An isoleucine set among the alanines of a helix marked the site on the target, a PIG-L family deacetylase from Chloroflexota, where a nanobody of 117 residues was modelled to bind. Charged side chains bordered this largely nonpolar patch. All structures and binding effects described here came from computation rather than measurement.

Target sequence: MTTTGTPTTSLHELAGYYDAIYLSPHLDDAILSCGGQIAQCTRRGQRILIVTVMAGDPQEDVENDYIRSLHERWALGRDAAAQRRAEDIAACAILGADPLHWSLPDCIYRLHPVDGRPLYVSDDDIFGDVHPSEQPLVEQIAEWLKTLPAHARCYAPLTVGHHVDHLLVAEAAQRAFGSALYFYEDYPYAQQTDKLKAVIDPSSLSWTPTVVPLSEADLAAKIEAILAYRSQLSTFFTDRADLERQVKGYAASVGGERIWQKRQG

Starting nanobody: QLQLVESGGGLVQAGGSMRLSCAASGFTFIPGMGWHRQAPGKQRELVAKIARVATRYDDSVKGRFTISRDNTKNTVYLQMNSLKVEDTAVYYCAALGVDGSSAEYYWGQGTQVTVSS

The two are predicted to dock like this:
Amino acid sequence: MTTTGTPTTSLHELAGYYDAIYLSPHLDDAILSCGGQIAQCTRRGQRILIVTVMAGDPQEDVENDYIRSLHERWALGRDAAAQRRAEDIAACAILGADPLHWSLPDCIYRLHPVDGRPLYVSDDDIFGDVHPSEQPLVEQIAEWLKTLPAHARCYAPLTVGHHVDHLLVAEAAQRAFGSALYFYEDYPYAQQTDKLKAVIDPSSLSWTPTVVPLSEADLAAKIEAILAYRSQLSTFFTDRADLERQVKGYAASVGGERIWQKRQG
Amino acid sequence: QLQLVESGGGLVQAGGSMRLSCAASGFTFIPGMGWHRQAPGKQRELVAKIARVATRYDDSVKGRFTISRDNTKNTVYLQMNSLKVEDTAVYYCAALGVDGSSAEYYWGQGTQVTVSS
């Protein structure tokens, strides 16, 4: 019997307990930041779920100069979200993690609920403040997060780089799970010292870091998984050699992958 | 033509061993492969899957079954030791095939494994 099927994590596969859930705003973020530790966990037989919140297709045909410029950089057309979902499925499979894709579109496709105008049309917009009309979206995402399977650990973006979708996911995760969260540094933005310091004041006692050491095999698996995001590589890297140099260089400077927790009290 | 061909099944006494193989052909990129099984009257369930350096096993087979992969031949193997009657099932090879905007699982036709007491 030869059959084909959609590789999206099914309800059957979602049944049961996960050792960890990683919340990814976009199709790539969790693996860019945490791919090494995820490989380490799955090698030990742990079940890892990677939830991408903004994985949906645009609900309407939205086109503007900004979207066009991004699609050109990605070398993608109107099916950009579908191709990015396929890339994420491949990356998750390389690491042995399960993907879950939610239906919210990327901020560049989202429209004002009243006048239908695009909310985010430039780099300044997407790295600025969450648009006031999107406050209800935080609660919507928080309610969806409460439906996830039982798990021991949950990881959310620290919001290094101040991307509006990372801000939305982090806020929703805090509402849904409270102080029981781990926060990953949003790579590659975390390698820019000024962007990390904007979130983690070095004089503050509010945050506690933990470094997850990576073996050579963990790092190699991370790099292979990042390479699966073929459409996204040009956003961050000039070529494969540059990708390997940057990823290995940051891991060496940190001692692995760094996770943050808010201090209790 | 995309194909997954299983081999190695058959009849074995409880406590015995068996090795399944599955050869994949026609695929341009296979990020993951694995084995599922379906016992009579039951749903198909994961047995084992293999990624780059990581494996995942169903709890019922941990310590008894070993999955491995030869990337040069695009072939996945399942070594089954200490077989039990409840391991009786049709075993299906699975491969994730990725091409452009499509990522889909492909399945072999299945090979019967029967464990007699």

Residues were numbered sequentially along each chain, not by an antibody scheme. The isoleucine, target Ile94, lay against binder Pro31 in CDR1 and Ala51 in CDR2, the first and second binding loops. From CDR3, binder Leu96, Val98, Ser101 and Ala103 covered the helix between target Ala82 and Ala90. Binder Lys49 and Arg56 formed salt bridges with target Asp98, as did binder Arg52 with target Glu224. Each trial mutated the running best, initially this starting design.

## Trial 1: Tyr105Gln

Binder Tyr105, in CDR3, only grazed target Pro7. When Tyr105Gln was introduced, predicted binding weakened sharply, and the starting design was retained.

The variant could not be placed on the target with confidence. So light a contact hardly explained the loss, although the aromatic ring may have supported the loop in a way that glutamine could not.

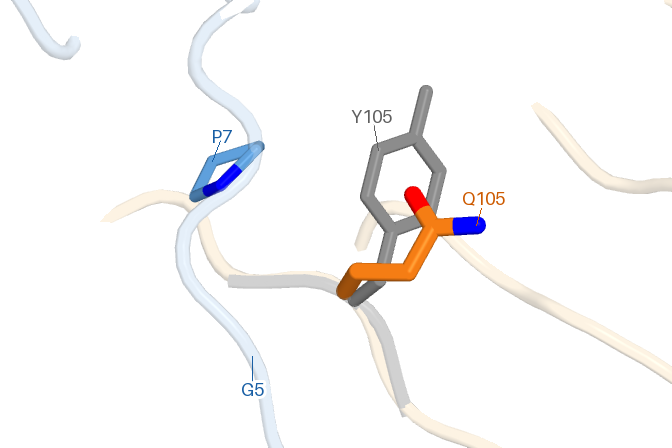
Tyr105Gln overlaid on the earlier pose near target Gly5 and Pro7, with the old side chain gray, the new one orange and target residues blue. Throughout, dashed lines are the polar contacts of just the one model drawn; some don't hold up in repeat predictions, and the text doesn't count them.

## Trial 2: Gly97Tyr

Binder Gly97, in CDR3, had no lasting contact with the target. Gly97Tyr pushed predicted binding upward, and the variant became the running best.

The tyrosine made no steady contact either, but CDR2 changed its packing. Binder Arg52 now lay against target Ile94, and binder Val53 against target Ala39 and Leu95, while binder Ala51 loosened from Ile94. The benefit was probably indirect, perhaps because replacing a flexible glycine restricted the shapes CDR3 could take.

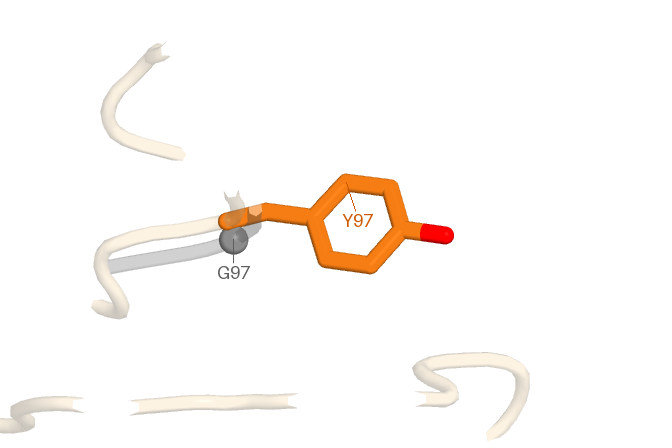
Gly97Tyr, with no target residue near enough to be drawn.

## Trial 3: Gly34Ala

Binder Gly34, in CDR1, also lacked a regular partner on the target. The computed affinity of the Gly34Ala variant, set against the running best, came out about even, and glycine was kept.

The alanine brushed target Leu11, and binder His36 settled against the same residue. However, binder Pro31 lost its packing with target Ala93, and binder Ser101 lost a hydrogen bond to target Asp79. The gains and losses may have cancelled.

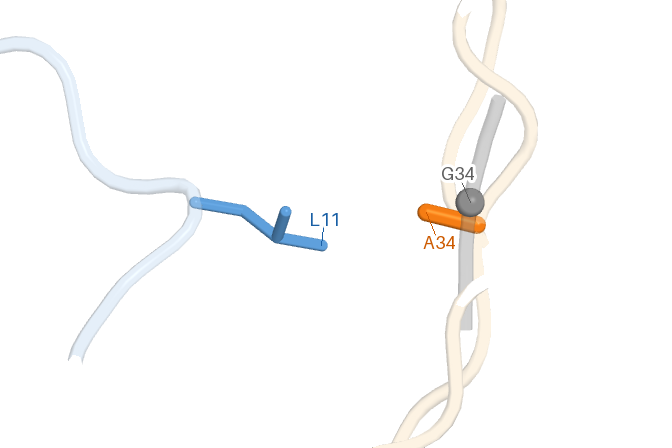
Gly34Ala beside target Leu11.

## Trial 4: Ala51Ser and Ser102Thr

Binder Ala51 lightly touched target Ala93, Ile94 and Gly96, while binder Ser102, in CDR3, just reached target Ala86. With Ala51Ser and Ser102Thr introduced together, predicted binding improved greatly, and both were carried forward.

Ser51 formed a hydrogen bond to the backbone of target Ile94, whereas Thr102 remained in marginal contact with Ala86. A small hydroxyl can satisfy an exposed backbone group without crowding its neighbours. That bond was a plausible source of the gain, but neither mutation was tested alone.

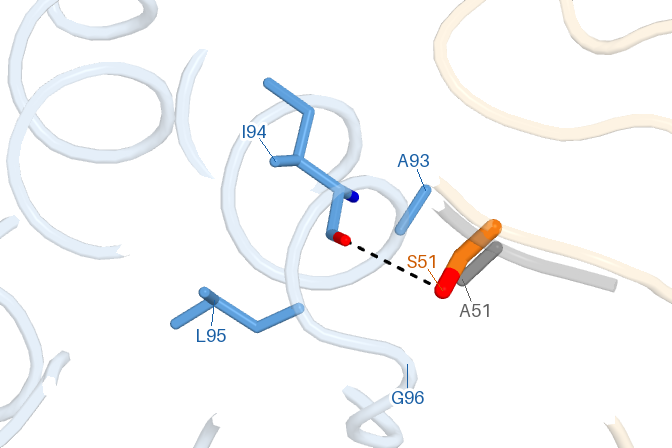
Ala51Ser with target Ala93, Ile94, Leu95 and Gly96.

## Trial 5: Asp99Ser

Binder Asp99, in CDR3, did not consistently touch the target. Asp99Ser left modelled binding essentially where it was, and the running best stood.

The pose shifted, but the serine found no steady partner. The negative charge apparently mattered little to the interface.

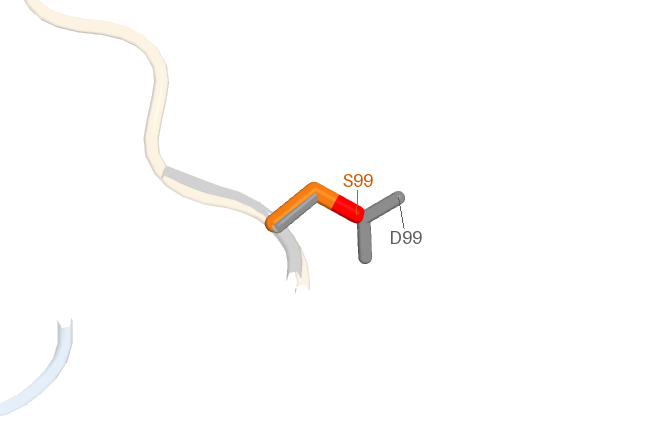
Asp99Ser, with no target residue within drawing range.

## Trial 6: Leu96Pro and Gly100Tyr

In the binder's CDR3, Leu96 rested against target Pro7 and Ile89, and Gly100 skimmed target Gln83 and Ala86. The predicted affinity of the variant carrying Leu96Pro and Gly100Tyr fell far behind the running best, and both mutations were discarded.

No reliable pose emerged. Proline could have removed the leucine's nonpolar packing and distorted the backbone, while tyrosine could have crowded the helix. Their effects could not be separated.

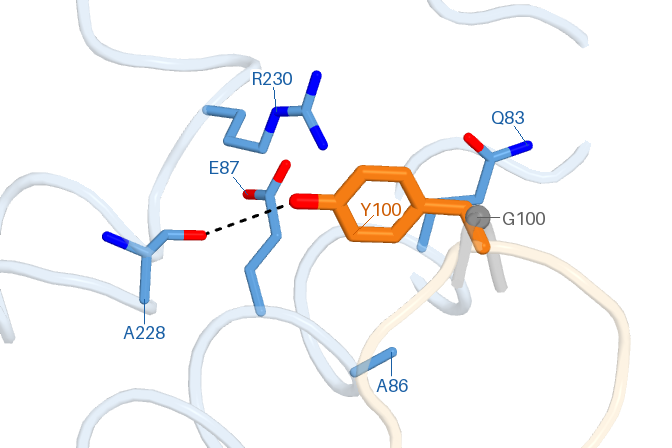
Gly100Tyr near target Gln83, Ala86, Glu87, Ala228 and Arg230.

## Trial 7: Leu96Asn

Leu96Asn changed only the binder leucine that lay against target Pro7 and Ile89. Once it was introduced, modelled binding weakened severely, so leucine stayed.

Again the binding geometry was uncertain. Asparagine is near leucine in size but polar, and its amide is costly to bury against hydrocarbon. Together with the proline variant, this suggested that the position needed leucine's nonpolar reach.

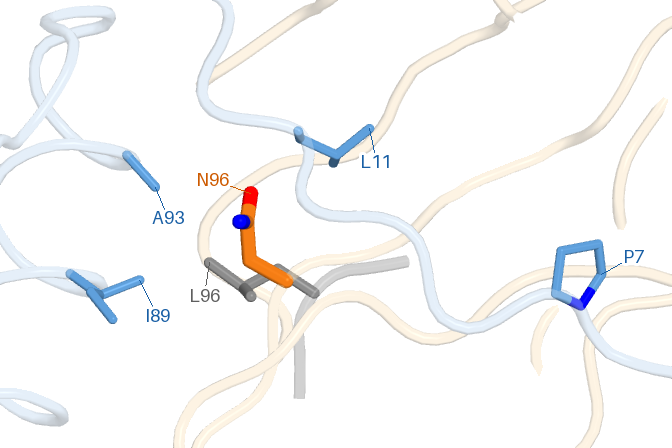
Leu96Asn among target Pro7, Leu11, Ile89 and Ala93.

## Trial 8: Pro31Met and Glu104Met

Binder Pro31 sat against target Ala90, and binder Glu104, in CDR3, against target Thr4. Pro31Met with Glu104Met drove predicted binding steeply downward, and neither was kept.

The variant had no dependable placement. A compact, rigid proline probably suited the shallow, alanine-rich surface better than a long, flexible methionine, although the loss of the glutamate could also have contributed.

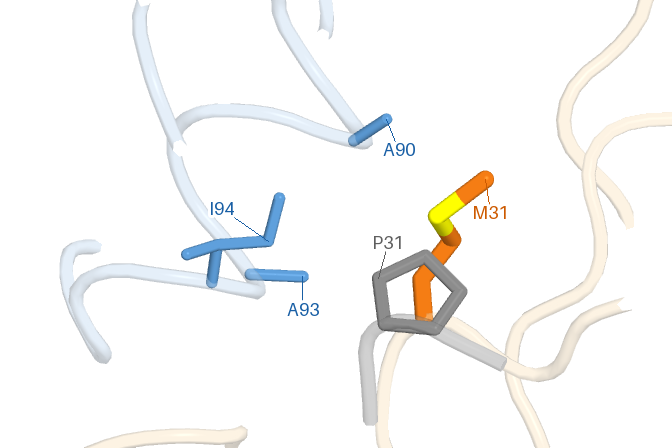
Pro31Met facing target Ala90, Ala93 and Ile94.

## Trial 9: Arg52Trp and Ala103Ile

Binder Arg52 lay along target Ile94 and Glu224, and binder Ala103 fitted against target Ala86 and Ile89. In computed affinity, the variant with Arg52Trp and Ala103Ile trailed far behind the running best and was dropped.

Both new side chains kept the old partners, so the contacts alone did not explain the result. Added bulk may have strained the close fit against the helix, or removing the positive charge beside Glu224 may have added a cost.

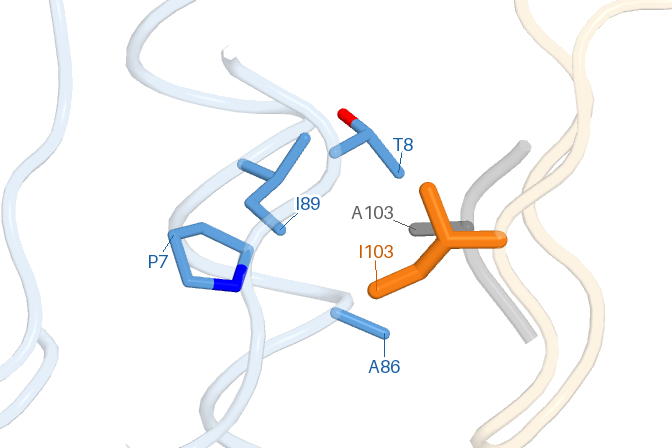
Ala103Ile with target Pro7, Thr8, Ala86 and Ile89.

## Trial 10: Ser101Gly and Glu104Asp

Binder Ser101 packed against target Ala82 and Gln83, and binder Glu104 against target Thr4. When Ser101Gly and Glu104Asp were introduced, predicted binding weakened, leaving the running best unchanged.

Gly101 only grazed target Ala82, Gln83 and Ala86, and Asp104 made glancing contact with target Gly5, Thr6 and Pro7. Both mutations shortened a residue, and looser packing at either position could have accounted for the decline.

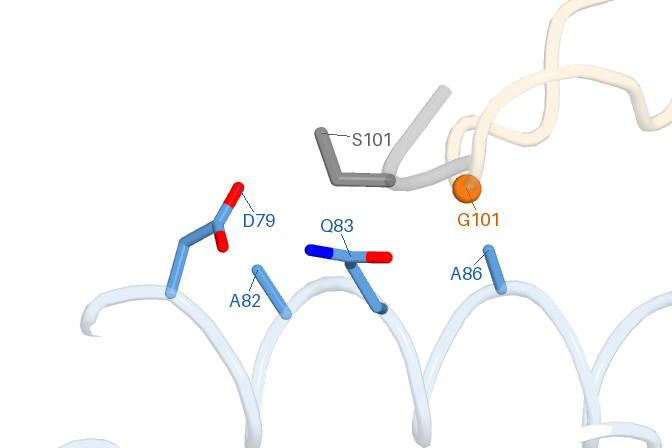
Ser101Gly near target Asp79, Ala82, Gln83 and Ala86.

## Trial 11: Tyr105Asp and Tyr106Asp

In the running best, binder Tyr105 packed against target Pro7 and shared a backbone-to-backbone hydrogen bond with target Gly5. Binder Tyr106 lay on target Thr2 and Thr4. Tyr105Asp with Tyr106Asp pushed modelled binding far downward, and the pair was set aside.

The nanobody took a different pose, in which neither aspartate held a steady contact. Exchanging broad rings for short, charged groups probably released the target's N-terminal segment.

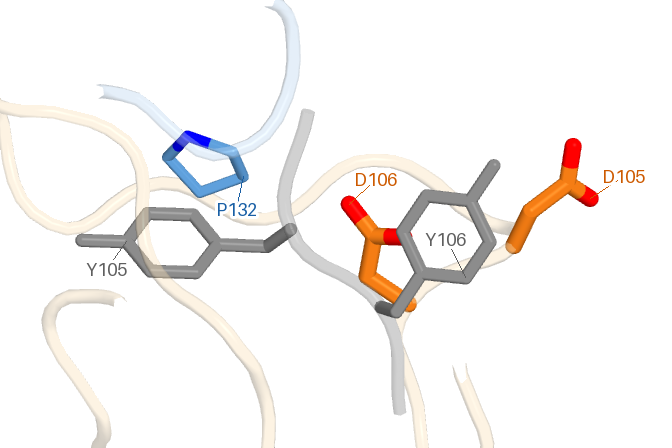
Tyr105Asp and Tyr106Asp with target Pro132, the earlier binder superimposed on the variant's pose.

## Trial 12: Gly100His and Tyr105Asp

Binder Gly100 lay just within reach of target Gln83 and Ala86, and binder Tyr105 engaged target Gly5 and Pro7. The predicted affinity of the variant with Gly100His and Tyr105Asp came out behind the running best, and it was not adopted.

In a shifted pose, His100 brushed target Arg230, while Asp105 packed against target Thr9 and Ser10 and hydrogen-bonded to the serine's backbone and side chain. Binder His36 gained packing with Ser10 and a hydrogen bond to its backbone, and binder Lys49 bonded to the backbone of target Leu11. Polar groups must shed water to form such bonds, which may be why the added contacts brought no net benefit.

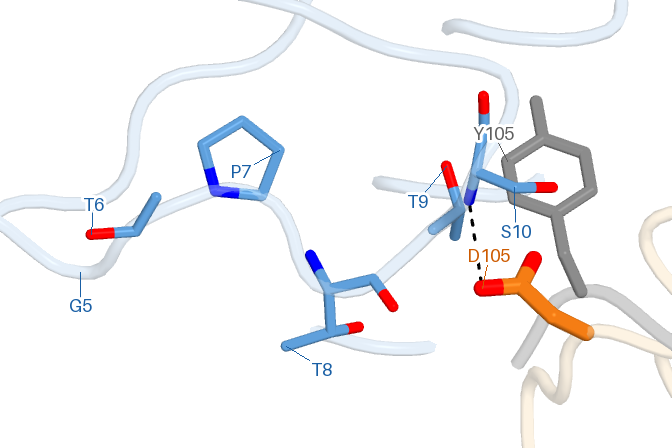
Tyr105Asp alongside the target segment from Gly5 to Ser10.

## Trial 13: Gly32Glu and Tyr106Phe

Binder Gly32, in CDR1, had no persistent target contact, while binder Tyr106 rested on target Thr2 and Thr4. Introducing Gly32Glu and Tyr106Phe improved predicted binding, and both entered the running best.

Glu32 only just reached target Ala93, and Phe106 had no steady partner, so the contacts offered no clear explanation. Replacing glycine might have steadied CDR1, but neither mutation could be credited individually.

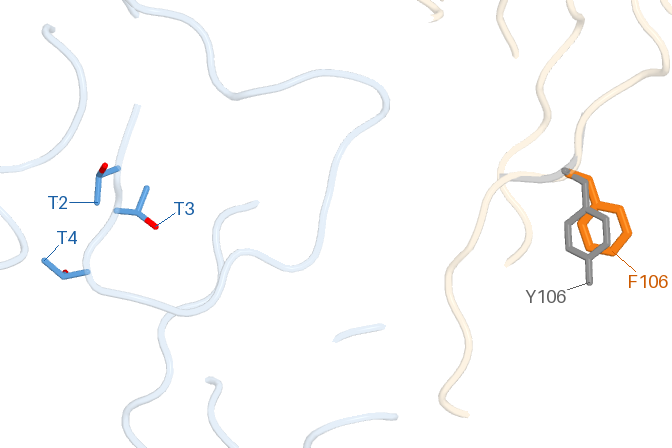
Tyr106Phe with target Thr2, Thr3 and Thr4.

## Trial 14: Glu32Met and Arg52Asn

Binder Glu32 grazed target Ala93. Binder Arg52 packed against target Ile94 and Glu224, forming a salt bridge with the latter. Glu32Met with Arg52Asn moved computed binding scarcely at all, and the running best was retained.

Met32 still brushed Ala93, whereas Asn52 kept no regular contact. The arginine's interactions thus appeared dispensable, unless methionine compensated for them. This made bulk a likelier explanation than lost charge in trial 9.

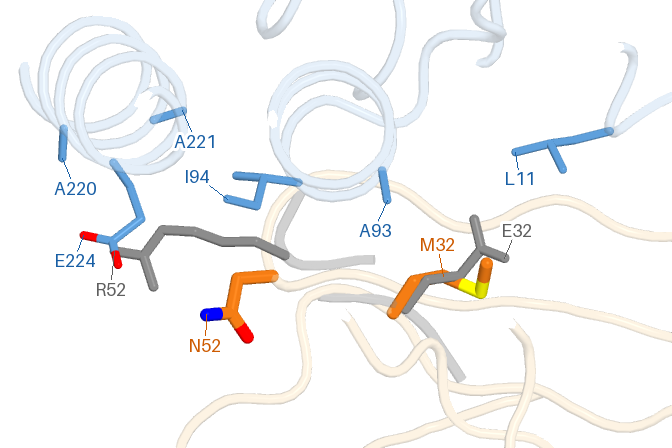
Arg52Asn and Glu32Met with target Leu11, Ala93, Ile94, Ala220, Ala221 and Glu224.

## Trial 15: Pro31Val

Binder Pro31 now rested on target Ala93. Set against the running best, the predicted affinity of the Pro31Val variant came out far behind, and proline was kept.

Valine packed against target Ala90 and Ala93, but the pose shifted and binder Phe29 lost its packing with target Ile94. As the methionine variant had also suggested, nonpolar character alone seemed insufficient. Proline's constrained backbone probably helped position CDR1.

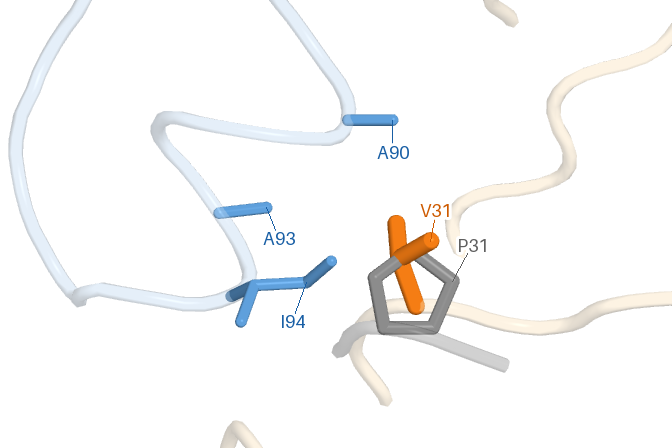
Pro31Val beside target Ala90, Ala93 and Ile94.

## The final design and the target's preferences

The best design overall came from trial 13. It carried Gly32Glu, Ala51Ser, Gly97Tyr, Ser102Thr and Tyr106Phe, had a confidently modelled interface, and was predicted to bind far better than the starting nanobody.

Final nanobody: QLQLVESGGGLVQAGGSMRLSCAASGFTFIPEMGWHRQAPGKQRELVAKISRVATRYDDSVKGRFTISRDNTKNTVYLQMNSLKVEDTAVYYCAALYVDGSTAEYFWGQGTQVTVSS

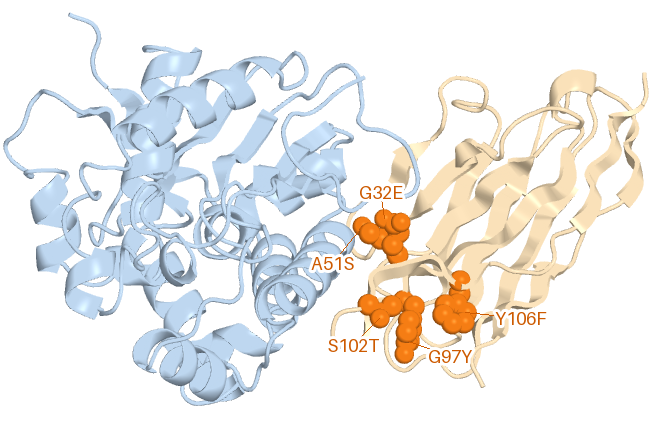
The final complex, with the target pale blue, the binder pale orange and side chains that differ from the start as orange spheres.

The predictions favored a close, mostly nonpolar fit along the target helix from Ala82 to Ile94. Single mutations gave the clearest support to the binder's rigid Pro31 against target Ala93, its hydrophobic Leu96 against target Ile89, and its aromatic Tyr105, which finally rested on target Leu11. Binder Phe29 and Val98 extended the nonpolar cover, with small side chains at 101 and 103 lying close to the helix.

In CDR2, the favored design placed a small hydroxyl at position 51, bonded to the backbone of target Ala93 and Ile94, although this serine was tested only together with Thr102. Binder Val53 packed against target Ala39, Arg43 and Leu95, and the positive Lys49 paired with target Asp98, but neither was varied. The salt bridge from binder Arg52 seemed less important, whereas binder Tyr97 helped without any steady target contact.

The predictions argued against replacing binder Pro31 or Leu96, or exchanging the ring at 105 for a smaller polar group. On the less certain evidence of paired mutations, they also disfavored bulky replacements at binder positions 52, 100 and 103, and shorter residues at 101 and 104.